A minibinder against an HTH tetR-type domain-containing protein

The surface we are looking at, on an HTH tetR-type domain-containing protein, is mainly a loop and its flanking helices, where hydrophobic side chains lie beside charged and polar ones. A 73-residue minibinder covers it, chiefly with its first helix and the loop between its third and fourth helices.

Here is the target: MSRIESAAATRRALLDDAAALLDAGGPDAVTLREVGARSGVSRGAPYRHFTNKESLLTAVAAEGWERIGDQMHTLRTDSAASPVDTLRAALLVLITVSREQPHLYRLMFSAPEGDPTAVVRAAQRGCDEFSAIVAVVVGEQRAQSCSAILLTGAHGAAGLETSGLLHTDKWHTTADELIDALIATVTADERA

Here is the starting binder: MSERAERIFERFLRRVAEARRQGRPFDHVAFAAGYSDDDLDRLESVLEEYFLFYIDFQKAKGGLLSLIRERRS

Backbone model:
Amino acid sequence: MSRIESAAATRRALLDDAAALLDAGGPDAVTLREVGARSGVSRGAPYRHFTNKESLLTAVAAEGWERIGDQMHTLRTDSAASPVDTLRAALLVLITVSREQPHLYRLMFSAPEGDPTAVVRAAQRGCDEFSAIVAVVVGEQRAQSCSAILLTGAHGAAGLETSGLLHTDKWHTTADELIDALIATVTADERA
Amino acid sequence: MSERAERIFERFLRRVAEARRQGRPFDHVAFAAGYSDDDLDRLESVLEEYFLFYIDFQKAKGGLLSLIRERRS
Repeated sequence: MSRIESAAATRRALLDDAAALLDAGGPDAVTLREVGARSGVSRGAPYRHFTNKESLLTAVAAEGWERIGDQMHTLRTDSAASPVDTLRAALLVLITVSREQPHLYRLMFSAPEGDPTAVVRAAQRGCDEFSAIVAVVVGEQRAQSCSAILLTGAHGAAGLETSGLLHTDKWHTTADELIDALIATVTADERA
Repeated sequence: MSERAERIFERFLRRVAEARRQGRPFDHVAFAAGYSDDDLDRLESVLEEYFLFYIDFQKAKGGLLSLIRERRS
């Protein structure tokens, strides 16, 4: 393994372990020292790859957006599912992150504290992939406005579900049911 | 989209983040002064392509776009 490949593998391992610490204990659990200990690398290695905690967490957020973008790309290029089923799956990508990695979800939607370039590029790619999925369902002319409605609703559903509000006596619903209702709303407008 | 305009866009993002960390508004006039009219025209296209959903970045984009467009009239 070359020194370049070894350094990239070390950086990836540090990011994976930072993500695991984040998932288990939130941002306060993530330190360069603890990530290094967990990864089994030399004591200096984390500090060679990341200037500080803020840079490490910003890189974790960028990886989160990259994974969403990859999932959106796979959904967009998969010809087996119907356009509406593909759109549903795309919205559920966000809900799944909110459910399985709530600390990562919150971090991804917070303004980056480190170098913002990777986060901004990754989030833009994800949004572009999602908008292309929406366009197949509602047409190019409506794609932008429907994307805004759908993402806003999905983000709100994720936040309310994570806060426990959807399961209360007041609403008795799930984020999945809200996603289905949102899709029905934008597809009903096609008749107009 | 040119690699040069993308690198200028990256510098823009970093300068906005830097201004935020310092508790200061982004100075789009000073930023633009460092680039030629040709570079600013190319940067305009990149800025228009990116939706910057983080509010500080979106505000900074708006100010910079307004300046770029105004200088052309």

All the structures and binding effects we discuss come from computation, not measurement. Each step mutates the parent sequence, meaning the best binder so far.

We begin in the binder's loop, where, as a result of phenylalanine in place of Leu52, predicted affinity is gained. Both side chains rest on the target's Val120, and the ring may cover it more fully. Elsewhere, binder Arg20 trades a hydrogen bond to the backbone of target Pro112 for a salt bridge with target Glu113. We keep Phe52.

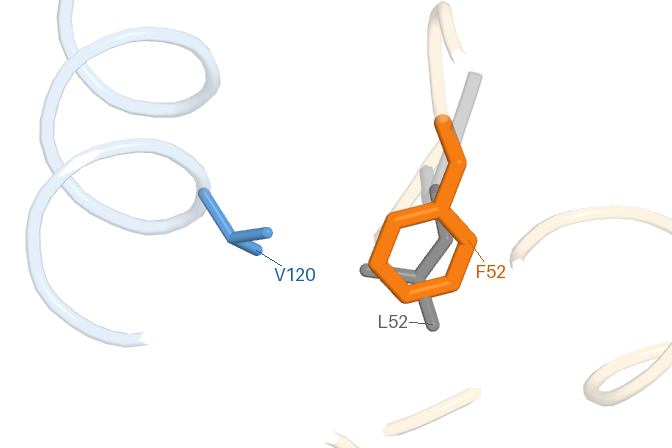
Phenylalanine (orange) in place of Leu52 (gray), with target Val120 (blue). These views use one predicted model apiece and draw its polar contacts as dashes; the text goes by what most predictions agree on, which may be fewer bonds.

Next come histidine in place of Glu49, tryptophan in place of Tyr54 and glutamate in place of Gly62, which our model estimates boost binding together. His49, in the third helix, adds packing against target Gln124 and a hydrogen bond to target Asp128. In the loop, Trp54 exchanges tyrosine's hydrogen bonds to the target's Trp65 and Met108 for one to its Ser110 backbone, and reaches its Val120. Position 62 makes no lasting contact. We cannot divide the credit, and all three carry forward.

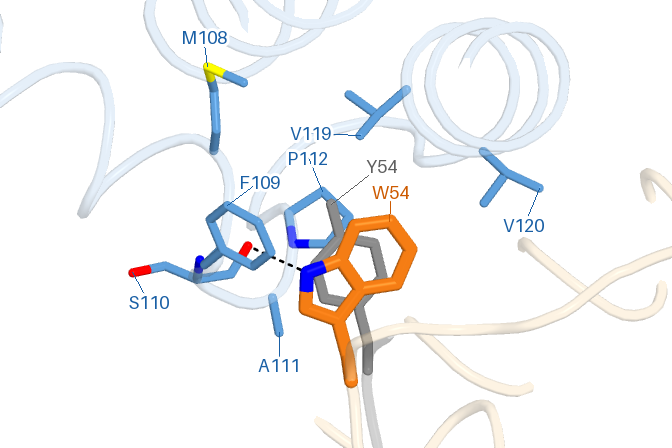
Tryptophan in place of Tyr54, with target Met108 through Pro112, Val119 and Val120.

The variant with tryptophan in place of Glu6, in the first helix, is a weaker predicted binder than the parent sequence. A salt bridge with target Arg121 gives way to simple packing, and binder Tyr50 loses its hydrogen bond to that arginine. The positive charge probably prefers an acidic partner, and Glu6 stays.

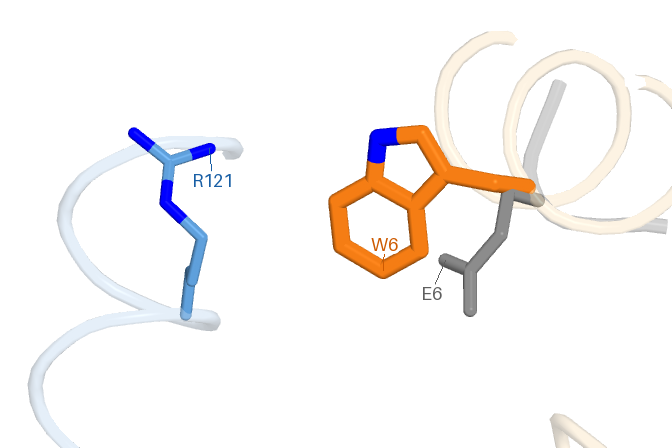
Tryptophan in place of Glu6, with target Arg121.

With histidine in place of Arg20 and proline in place of Phe53, modelled binding appears enhanced. His20, in the first helix, lies against target Glu113 without the former salt bridge. Pro53 retains the target's Trp65, Phe109 and Ala123 but releases its Cys127, while binder Trp54 gains contact with target Phe109 and a hydrogen bond to the target's Met108 backbone. Proline may steady the loop, though its effect is not isolated. Both mutations join the parent sequence.

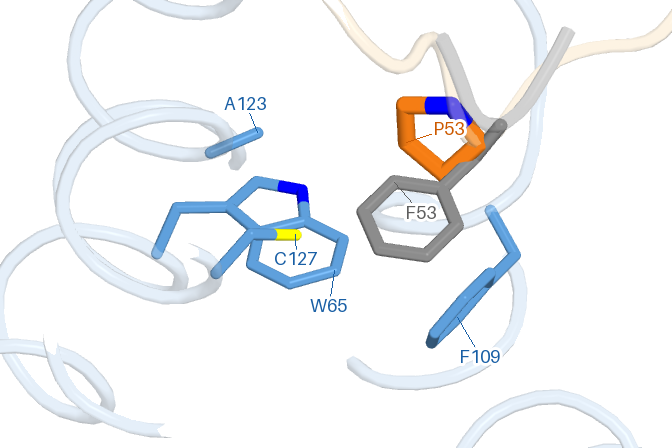
Proline in place of Phe53, with target Trp65, Phe109, Ala123 and Cys127.

Threonine in place of Leu13, together with tryptophan in place of Phe52, seems to diminish predicted affinity sharply. In the parent sequence both positions touch target Val120, and Leu13, in the first helix, also meets target Pro116. The variant cannot be placed reliably on the target, so we have no new contacts to explain the loss. We drop both.

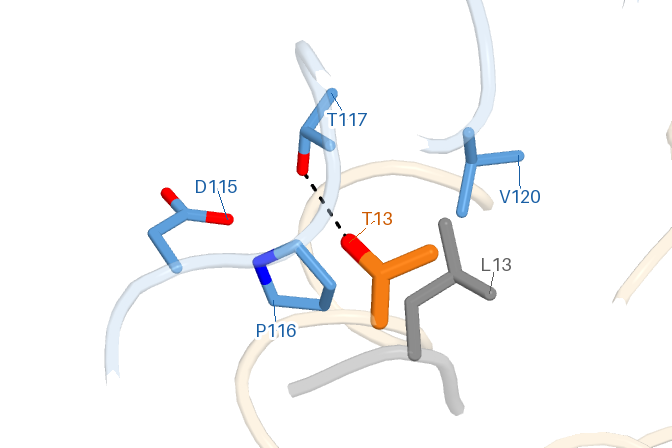
Threonine in place of Leu13, with target Asp115, Pro116, Thr117 and Val120.

As a result of tyrosine in place of Trp54, a lone reversion, much predicted affinity is lost. Tyrosine still bonds to the target's Met108 backbone, but gives up the hydrogen bond to its Ser110 and the packing against its Val119 and Val120. Binder Phe9, Pro53 and Phe57 also lose contacts. The larger indole apparently spans this patch better and supports its neighbors, so Trp54 remains.

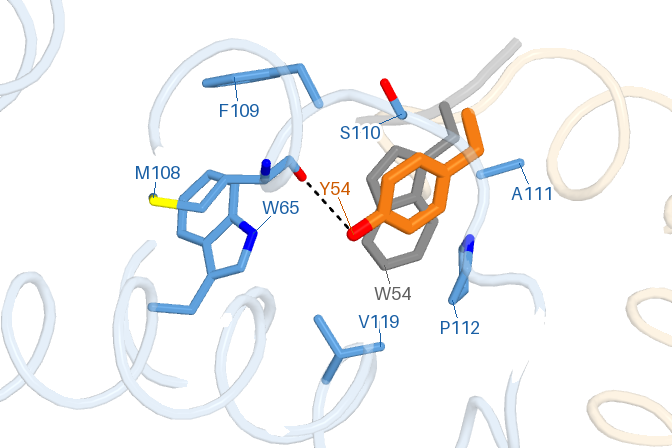
Tyrosine in place of Trp54, with target Trp65, Met108 through Pro112, and Val119.

Now take glutamate in place of Val29, glutamate in place of Arg42 and methionine in place of Tyr50. Our model estimates that they hardly change binding. Positions 29 and 42, in the second and third helices, have no persistent target partner. In the loop, Met50 keeps tyrosine's contact with target Gln124 but not with target Val120, suggesting that the latter is dispensable here. None is retained.

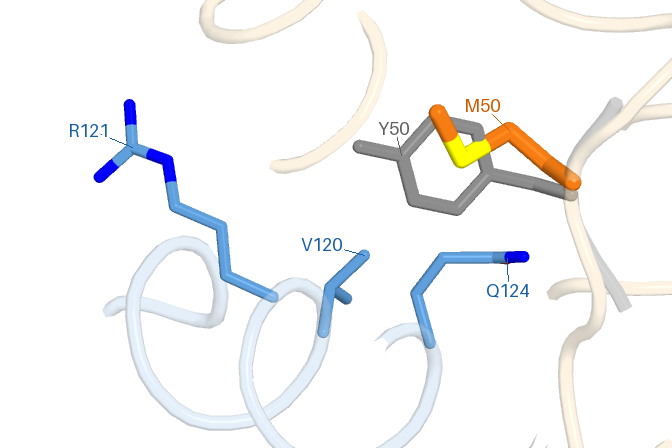
Methionine in place of Tyr50, with target Val120, Arg121 and Gln124.

The variant with methionine in place of each of Leu13, His20 and Trp54 is a far weaker predicted binder than the parent sequence. No trustworthy bound arrangement emerges. Methionine lacks tryptophan's flat ring and hydrogen bond donor, so a loss along the target's loop is plausible, but the other mutations may contribute. We discard all three.

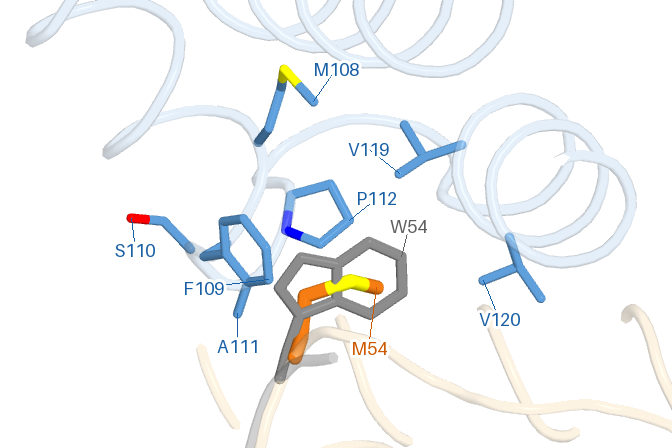
Methionine in place of Trp54, with target Met108 through Pro112, Val119 and Val120.

With glutamate in place of Arg14 and methionine in place of Phe57, computed binding appears greatly diminished. The first helix loses its salt bridge to target Asp115, which glutamate may even repel. In the fourth helix, Met57 holds only target Pro116, whereas the ring also covers target Ala111 and Pro112. Either loss could matter, and neither mutation is kept.

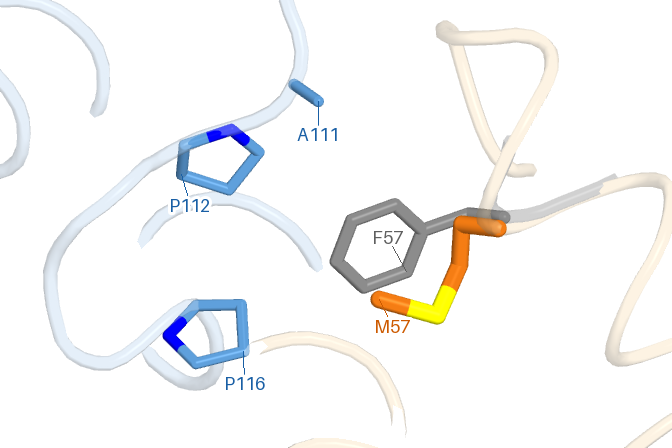
Methionine in place of Phe57, with target Ala111, Pro112 and Pro116.

Alanine in place of Leu13, with methionine in place of Leu64, seems to cut predicted affinity severely. Leucine at 13 sits against target Pro116 and Val120, while alanine only grazes the proline. Position 64, in the fourth helix, has no stable contact either way, so lost hydrophobic packing at 13 is the likelier cause. The parent sequence stands.

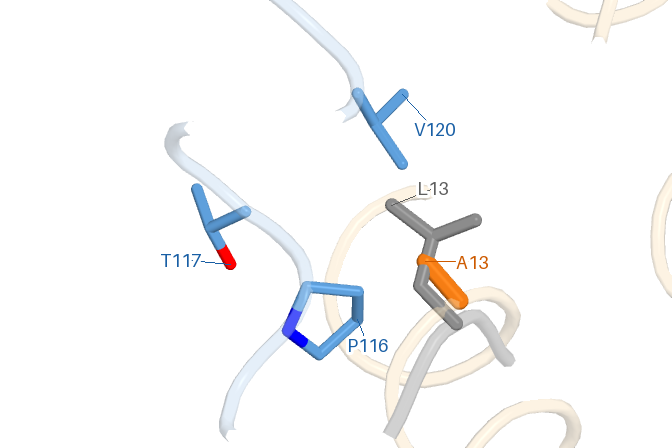
Alanine in place of Leu13, with target Pro116, Thr117 and Val120.

As a result of glutamate in place of Val29 and glutamine in place of Tyr50, predicted affinity is gained. Gln50 gives up target Val120 but adds a hydrogen bond to target Gln124 while still lying against it. Glu29 has no regular target partner. Pairing the two amides, which the earlier methionine cannot do, is a plausible explanation, although glutamine is not tested alone. Both carry forward.

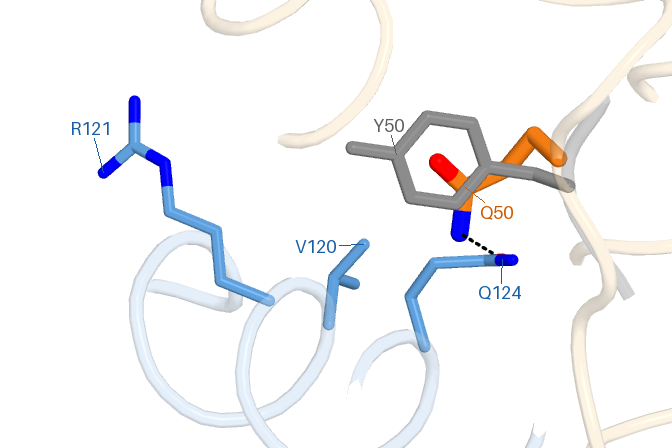
Glutamine in place of Tyr50, with target Val120, Arg121 and Gln124.

For lysine in place of His49, proline in place of Ile55 and leucine in place of Arg72, our model estimates essentially no change in binding. Lys49 preserves the hydrogen bond to target Gln124, presumably because it comes from the binder's backbone. Positions 55 and 72, in the fourth helix, form no lasting contacts before or after. We adopt none of them.

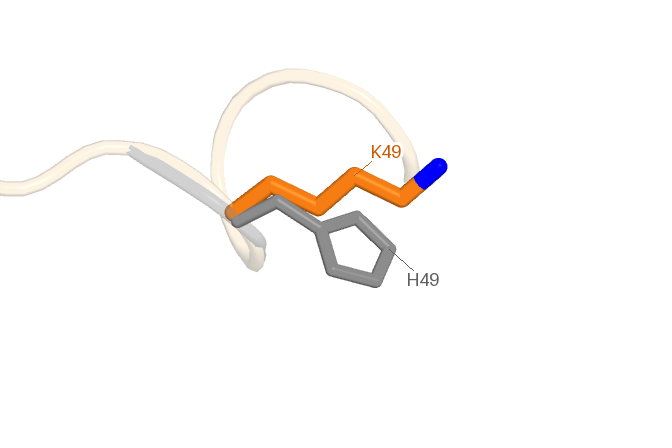
Lysine in place of His49, with no target residue near enough to draw.

The variant with tyrosine in place of His20, threonine in place of Phe51 and isoleucine in place of Pro53 is expected to bind more weakly than the parent sequence. Tyr20 loses target Glu113, Thr51 loses target Cys127, and Ile53 loses target Ala123. The backbone of binder His49 also lets go of target Gln124. With losses so scattered we cannot single out one mutation, and all are set aside.

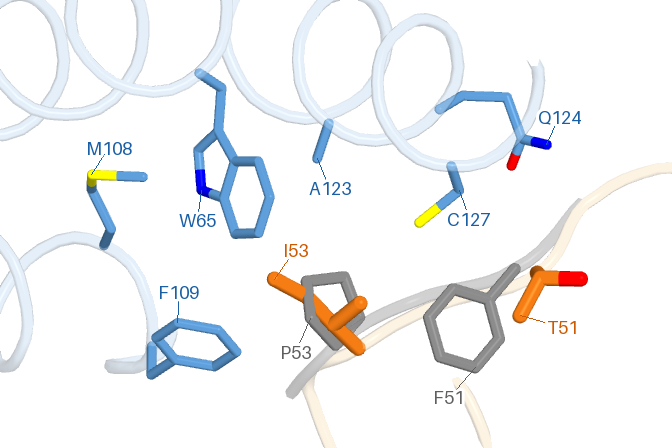
Isoleucine in place of Pro53 and threonine in place of Phe51, with target Trp65, Met108, Phe109, Ala123, Gln124 and Cys127.

With alanine in place of Glu18 and glutamate in place of Asp56, modelled binding appears about the same. Position 18, in the first helix, has no settled contact either way. The longer Glu56 reaches target Ala111 from the fourth helix, and binder Leu13 picks up target Thr117, without evident benefit. Neither mutation is kept.

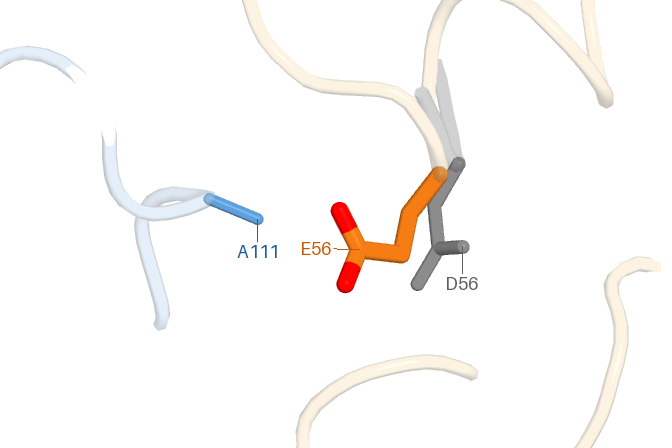
Glutamate in place of Asp56, with target Ala111.

Glutamate in place of Asp56, now alone, seems to leave predicted affinity intact. It again meets target Ala111, whose methyl group probably offers little to a charged side chain. The parent sequence is unchanged.

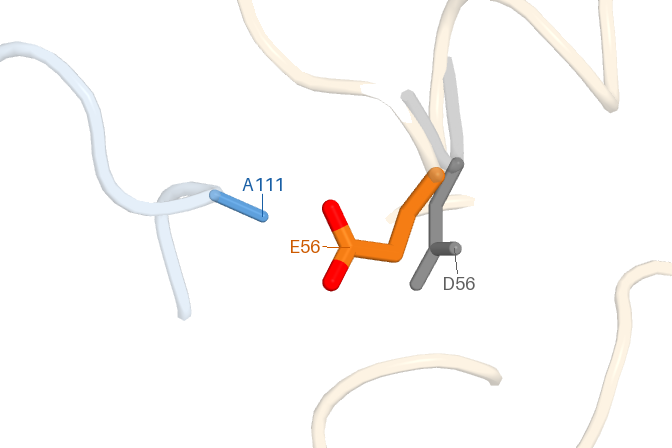
Glutamate in place of Asp56, beside target Ala111.

The best design is therefore the one from the step that introduces Gln50, and it is predicted to bind far better than the start. It carries His20, Glu29, His49, Gln50, Phe52, Pro53, Trp54 and Glu62.

Here is its sequence: MSERAERIFERFLRRVAEAHRQGRPFDHEAFAAGYSDDDLDRLESVLEHQFFPWIDFQKAKEGLLSLIRERRS

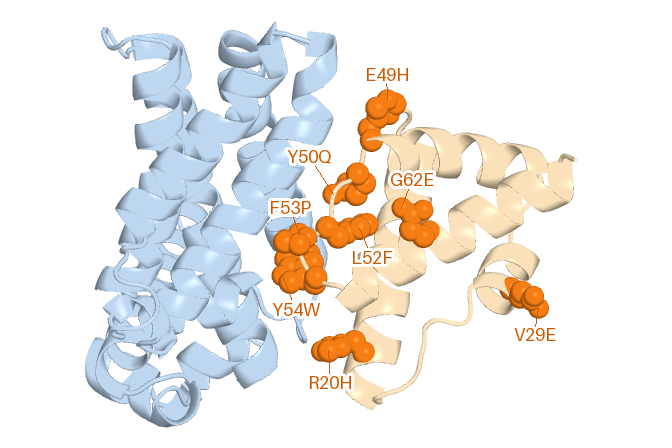
The final complex, with the target pale blue, the binder pale orange and side chains that differ from the start as orange spheres.

So what does this target want? The predictions favor a hydrophobic core: binder Trp54 spanning target Met108 through Pro112, Val119 and Val120, with binder Phe52 and Leu13 also against that last valine. Around it, they favor complementary charges, with binder Glu6 facing target Arg121 and binder Arg14 facing target Asp115. They also favor binder Pro53 against target Trp65, Phe109 and Ala123, an aromatic ring at binder position 57 over target Pro112 and Pro116, and hydrogen bonds to target Gln124 from binder Gln50 and the neighboring backbone.

The evidence is clearest for binder positions 6, 52 and 54, each mutated alone, while the other preferences are inferred from combinations. The predictions argue against shrinking the binder's Trp54 or Leu13, or removing its salt bridges at positions 6 and 14, and they show no reward for merely adding a contact from position 56.